Mutating a minibinder against a MarR-type protein

The starting design is a 90-residue minibinder that lays its second and third helices against a mostly helical face of an HTH marR-type domain-containing protein from Vibrionaceae. Nothing here has been measured: the structures and outcomes alike are computed predictions.

Target: MLTEKQQNSFKILISLGIINQLTDAWLSKALTPHGINQSQFNLLNHFSRHPDKEQTISQLAEVMQMNQPGITKVVNKLSEMDLIEIRKDDHDGRKKWICINQQGLDKVQSAFFSFLPTVDQCFEQWNDKQLEEMLEHSQRLQTWLDNNRNA

Starting binder: MSEEYEEKADRYYKKLYEALVKLTGDPKQSKRMEKKMRKQFAEYAPKLSEEKALSVLKRVIRMYLAYLAEQLKEGGRIPEDFEVEVDFDQ

Computed backbone of the complex, before any changes:
Amino acid sequence: MLTEKQQNSFKILISLGIINQLTDAWLSKALTPHGINQSQFNLLNHFSRHPDKEQTISQLAEVMQMNQPGITKVVNKLSEMDLIEIRKDDHDGRKKWICINQQGLDKVQSAFFSFLPTVDQCFEQWNDKQLEEMLEHSQRLQTWLDNNRNA
Amino acid sequence: MSEEYEEKADRYYKKLYEALVKLTGDPKQSKRMEKKMRKQFAEYAPKLSEEKALSVLKRVIRMYLAYLAEQLKEGGRIPEDFEVEVDFDQ
């Protein structure tokens, strides 16, 4: 017989998986008017935190938790859209440095702003205490999972 | 949208613009950002009553400014203790 704690632990993990699927589907649809997909948005958003920072394909693959062919495909598409810059390394021509440009920054900021009415609606019935508790519990679990990737 | 709605919305977007200038230090960039956000929200607003649309607009502006401030703090472009406040009723 499973305890209530054991049952809730499994239900929480299952629910988080479902929430991720639902938010992925919603975000993909919400990004369509902006002409970018979720992987492209995520990479632009990553750069928007440090717009002057240059990173290699290998560094981006690690940060974004994507394989290198996958991240290369995203990078090439964003470059085609003139949303990022690619610079060959001065010493190793096979090594490329990627950074966001102003058009890429404008794109991710515009997209983020366009999502906010739905975010407002989603949490409209939540109070500040509920939001704080949900955030704290979510970040606690996120930290444990991030620290225990090999468990 | 009614004339009353447009007058209030224009006031809220003016406050957004002023806050963006404080955060970015760039009036031209701030005006471009405000113009884009106004256009995007105008596509959403007809789904709501005018009163609710204005209420949502105020909250969305505050959420965006909080987001932008956090991005700028992480990038070292403004101090960690920098605060921006918006009074839509001025």

At the center, the binder's Met37, Tyr44, Val60, Met63, Tyr64 and Tyr67 cover a nonpolar strip formed by the target's Phe112, Phe113, Leu116 and Pro117. Around it, the binder's Lys36, Arg59 and Glu74 make salt bridges with the target's Asp106, Asp120 and Arg49, respectively. Each mutant is built from, and compared with, the best design so far, the incumbent.

All told, the M37G/F41W mutant is predicted to bind much more strongly. Both positions are on helix 2. Met37 rested against the target's Phe113, which glycine hardly reaches, and tryptophan adds only a glancing touch on the target's Pro117. Trading bulk between the positions may help the helix settle, but the contacts don't explain so large a gain. This becomes the incumbent.

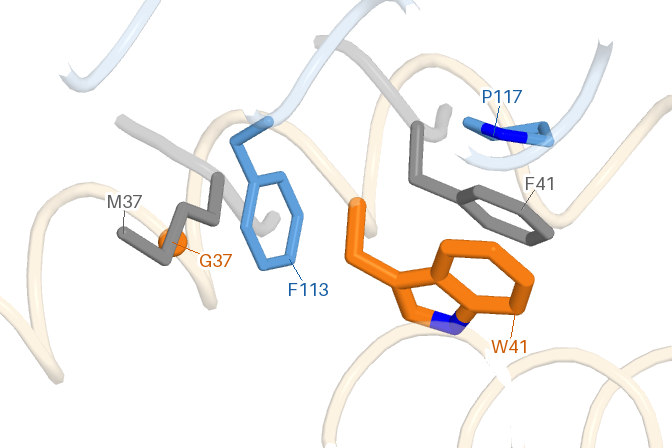
M37G and F41W near the target's Phe113 and Pro117, with old side chains gray, new ones orange and target residues blue. These views use one predicted model apiece and draw its polar contacts as dashes; some don't hold up in repeat predictions, and the text doesn't count them.

Once Y67T/E74R is made, the binder is expected to grip far more loosely. On helix 3, threonine keeps Tyr67's contact with the target's Phe112 but drops its hydrogen bond to Asn45. Reversing the charge at 74 removes the salt bridge to the target's Arg49 and may repel it.

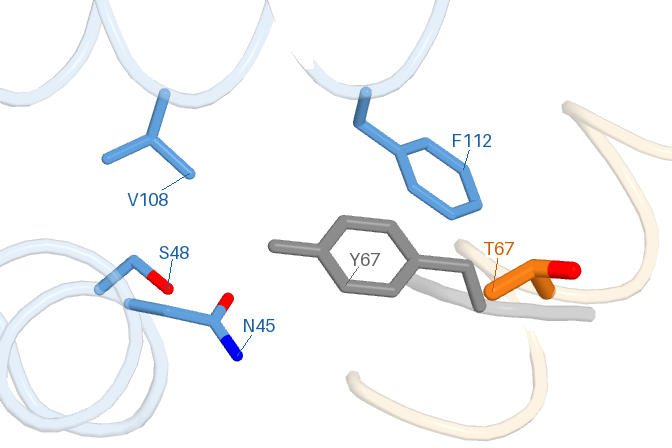
Y67T with the target's Asn45, Ser48, Val108 and Phe112.

The G37F/Y67A mutant loses a great deal of predicted affinity. Phe37 reaches the target's Phe113, but the binder's Val60 and Tyr64 lose hold of that ring, which suggests crowding. Ala67, meanwhile, has no hydroxyl to offer the target's Asn45.

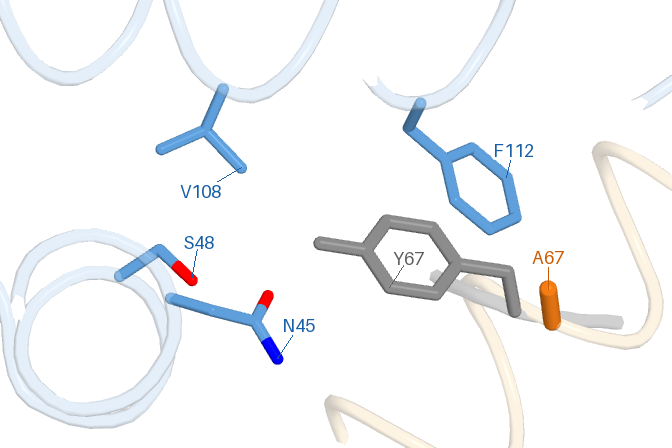
Y67A amid the target's Asn45, Ser48, Val108 and Phe112.

With Y67F/Q71P, modelled binding goes down. Phenylalanine keeps a ring against the target's Phe112 but gives up the bond to Asn45. Proline erases Gln71's hydrogen bonds to the target's Asn45, Ser48 and Arg49, and may also strain helix 3.

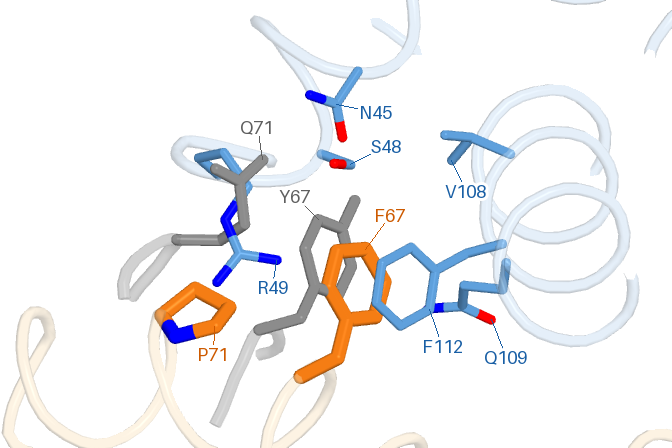
Y67F and Q71P facing the target's Asn45, Ser48, Arg49 and Phe112.

Incorporating R59Y/Y67V sharply reduces predicted affinity. The mutations remove the charge that paired with the target's Asp120 and the hydroxyl that bonded to its Asn45. The mutant cannot be placed reliably on the target, so its new contacts are unknown.

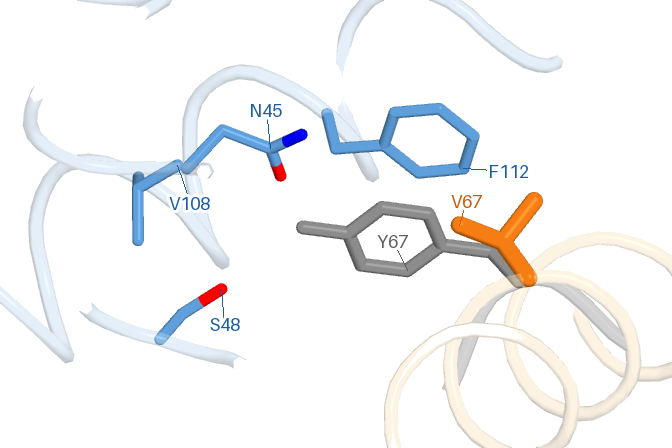
Y67V, laid onto the incumbent's pose, near the target's Asn45 and Phe112.

R59Y/Y67Q greatly weakens computed binding. Glutamine could in principle hydrogen bond as Tyr67 did, but again no trustworthy pose emerges. Since both this mutant and the last change 59 and 67 together, neither position can be singled out.

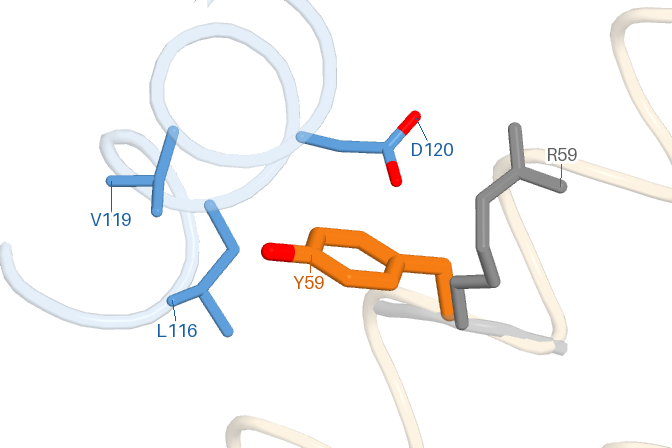
R59Y, laid onto the incumbent's pose, beside the target's Leu116, Val119 and Asp120.

The Q29M/Y67S mutant is predicted to bind much more weakly. Gln29, on helix 2, only grazed the target's Gln102 and Leu105, and methionine finds no lasting partner. Serine has a hydroxyl but seems too short to reach the target's Asn45, and the binder's Gln71 lets go of that residue too.

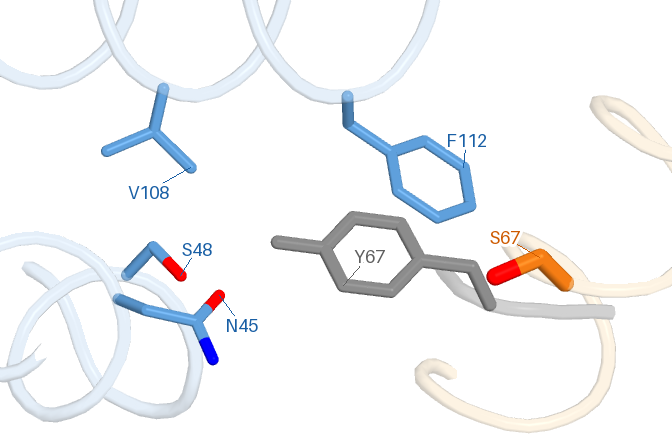
Y67S with the target's Asn45, Ser48, Val108 and Phe112.

With M33V/R77K in place, the expected grip is far looser. Valine, like methionine, just brushes the target's Gln109. In the loop after helix 3, Lys77 trades arginine's contact with the target's Pro51 for a salt bridge to Asp52. The binder's Gln71 loses its bond to the backbone of the target's Asn45, but these shifts hardly account for the size of the drop.

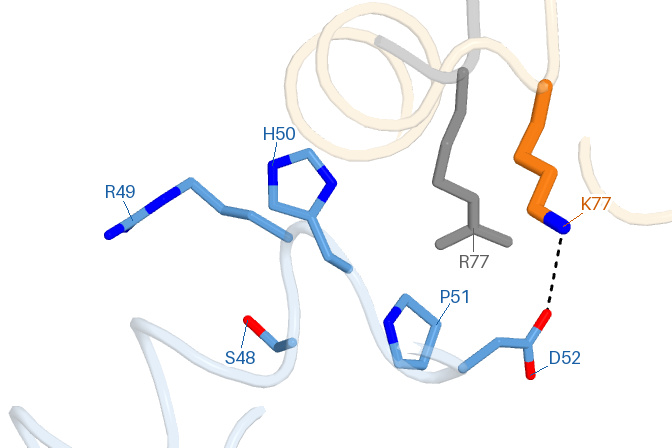
R77K beside the target's Pro51 and Asp52.

The K36R/Y67F mutant loses predicted affinity. Arginine keeps the charge at 36 but leaves the target's Asp106 to lie against Ser110, and Phe67 again lacks the bond to the target's Asn45. Both Phe67 mutants fall less far than the other replacements so far, hinting that the ring itself is useful.

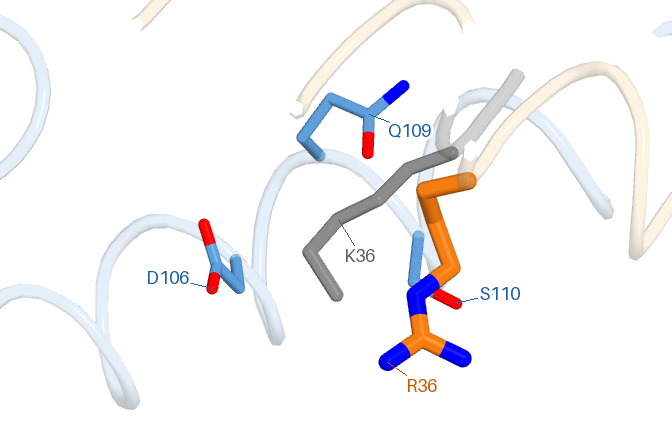
K36R near the target's Asp106, Gln109 and Ser110.

Modelled binding goes down steeply with Q40G/Y67L. Gln40, on helix 2, bonded to the backbone of the target's Ser110 and lay across Phe113 and Ser114, all of which glycine abandons. Leu67 leaves the target's Asn45 and Phe112 for Leu116.

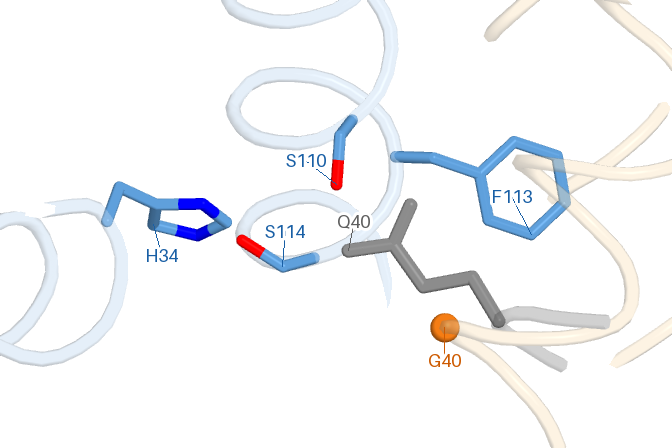
Q40G opposite the target's Ser110, Phe113 and Ser114.

Incorporating E74D/G75E is expected to reduce affinity. Aspartate, one carbon shorter, fails to keep the salt bridge to the target's Arg49. Glu75 adds contact with the target's Arg49 and His50, but the binder's Gln71 loses its bonds to Asn45 and Ser48. Reach seems to matter here as well as charge.

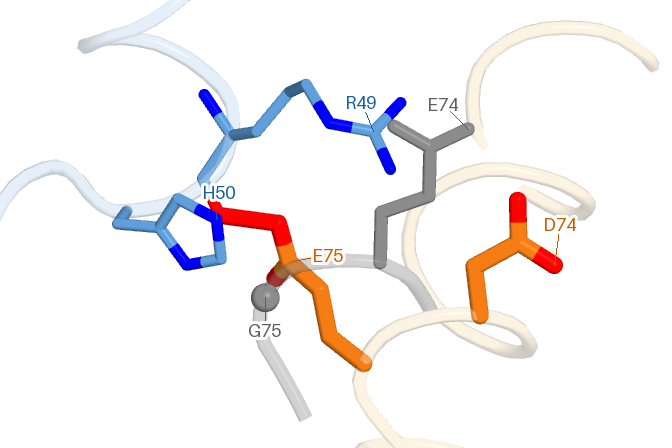
E74D and G75E next to the target's Arg49 and His50.

K36L/Q40V strengthens predicted binding. Leucine gives up the salt bridge to the target's Asp106 but sits against that residue and Gln109. Valine gives up the hydrogen bond to the target's Ser110 while still covering Ser110, Phe113 and Ser114. Exposed polar bonds compete with water, so nonpolar cover may be worth more here. This is the new incumbent.

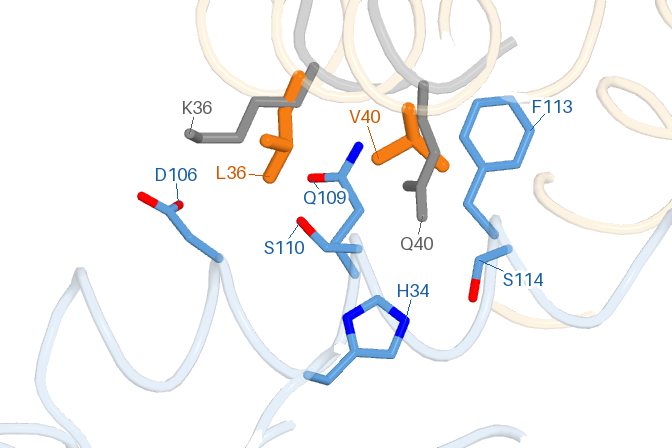
K36L and Q40V along the target's Asp106, Gln109, Ser110, Phe113 and Ser114.

All told, the R32S/R59H mutant binds far more weakly in the model. Arg32, on helix 2, touched the target's Gln102 and formed a salt bridge with Asp106, and serine does neither. The mostly neutral His59 offers the target's Asp120 a hydrogen bond in place of a salt bridge. Either lost charge could be responsible.

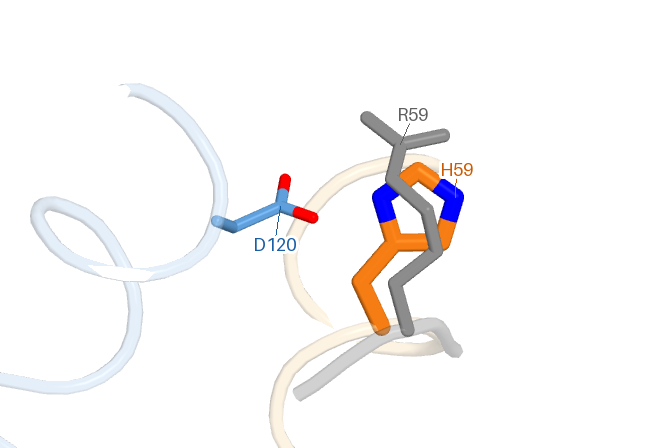
R59H facing the target's Asp120.

Once L36V/I61V is made, the predicted grip is about as tight as the incumbent's. Val36 still meets the target's Asp106 and Gln109 and adds Ser110, while position 61 stays off the interface. A smaller nonpolar residue seems acceptable at 36, but the incumbent stays.

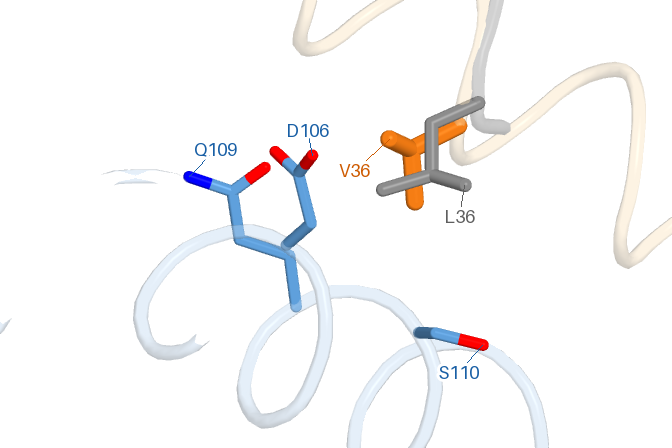
L36V with the target's Asp106, Gln109 and Ser110.

The V40I/R59F mutant suffers a large loss of computed affinity. Isoleucine touches the same target residues as valine did. Phe59 lies against the target's Leu116 and Asp120 with no charge to complement the aspartate, making it the likelier cause.

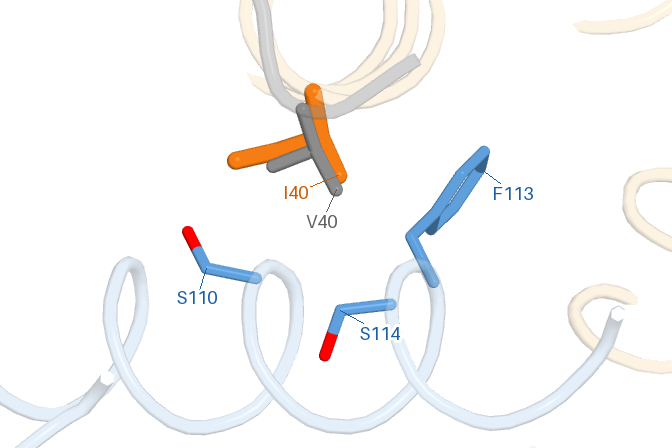
V40I against the target's Ser110, Phe113 and Ser114.

With R59K/M63L, predicted binding roughly stays put. Leucine takes over methionine's contacts with the target's Leu116, Val119 and Asp120. Lysine stays against Asp120 without a salt bridge, so a flexible positive side chain nearby may be enough. The mutations are not carried forward.

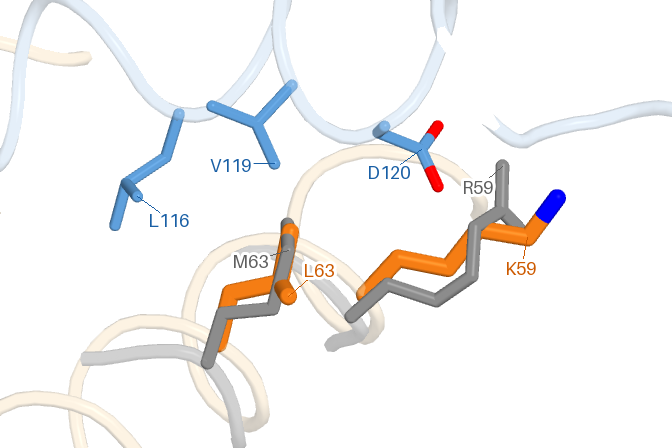
R59K and M63L by the target's Leu116, Val119 and Asp120.

Incorporating Q29S/Y44L is predicted to cut affinity heavily. Serine loses the hydrogen bond that Gln29 makes to the target's Gln102 in the incumbent. Leu44, on helix 2, shifts from the target's Pro117 to Ser114. Aromatic rings sit well on proline, so that loss may contribute.

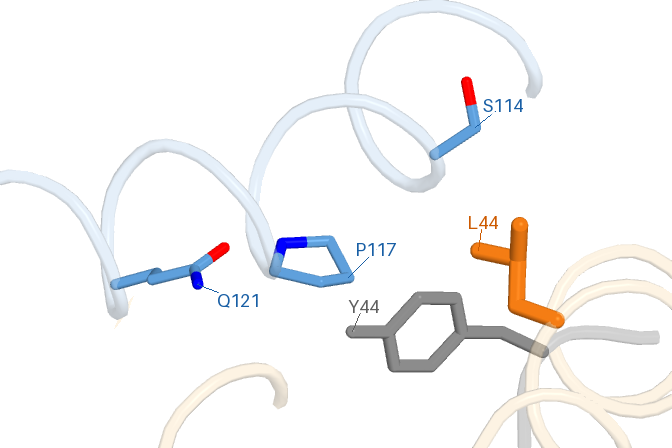
Y44L near the target's Ser114, Pro117 and Gln121.

The best design overall carries K36L/M37G/Q40V/F41W, all on helix 2. It has a confidently modelled interface and is predicted to bind far more strongly than the start.

Final binder: MSEEYEEKADRYYKKLYEALVKLTGDPKQSKRMEKLGRKVWAEYAPKLSEEKALSVLKRVIRMYLAYLAEQLKEGGRIPEDFEVEVDFDQ

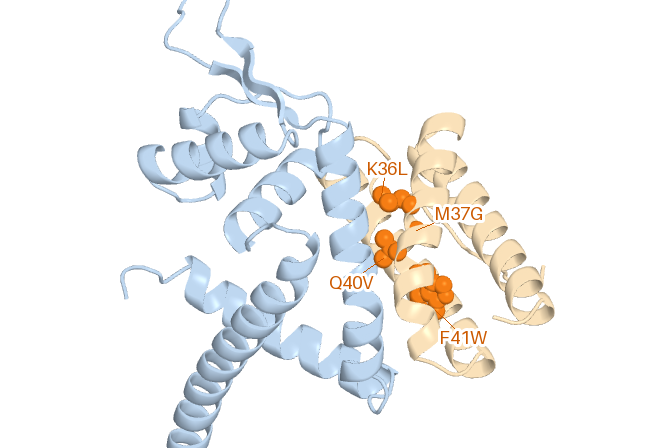
The final complex, with the target pale blue, the binder pale orange and the side chains that differ from the start as orange spheres.

Because the mutations came in pairs, lessons about single positions are inferences. At the center, the predictions favor nonpolar cover for the target's strip from Phe112 to Pro117, supplied by the binder's Tyr44, Val60, Tyr64 and methionine or leucine at 63. Along helix 2 they favor leucine or valine at 36 with valine at 40, and glycine at 37 paired with tryptophan at 41.

At the edges, they favor side chains long enough to reach polar partners: the binder's Arg32 for the target's Asp106, arginine or lysine at 59 for Asp120, Glu74 for Arg49, and Tyr67 and Gln71 for the patch around Asn45. Every mutant that replaces Tyr67 fares worse. The predictions also argue against a ring at 59, proline at 71, glycine at 40, renewed bulk at 37, and a shortened or reversed charge at 74.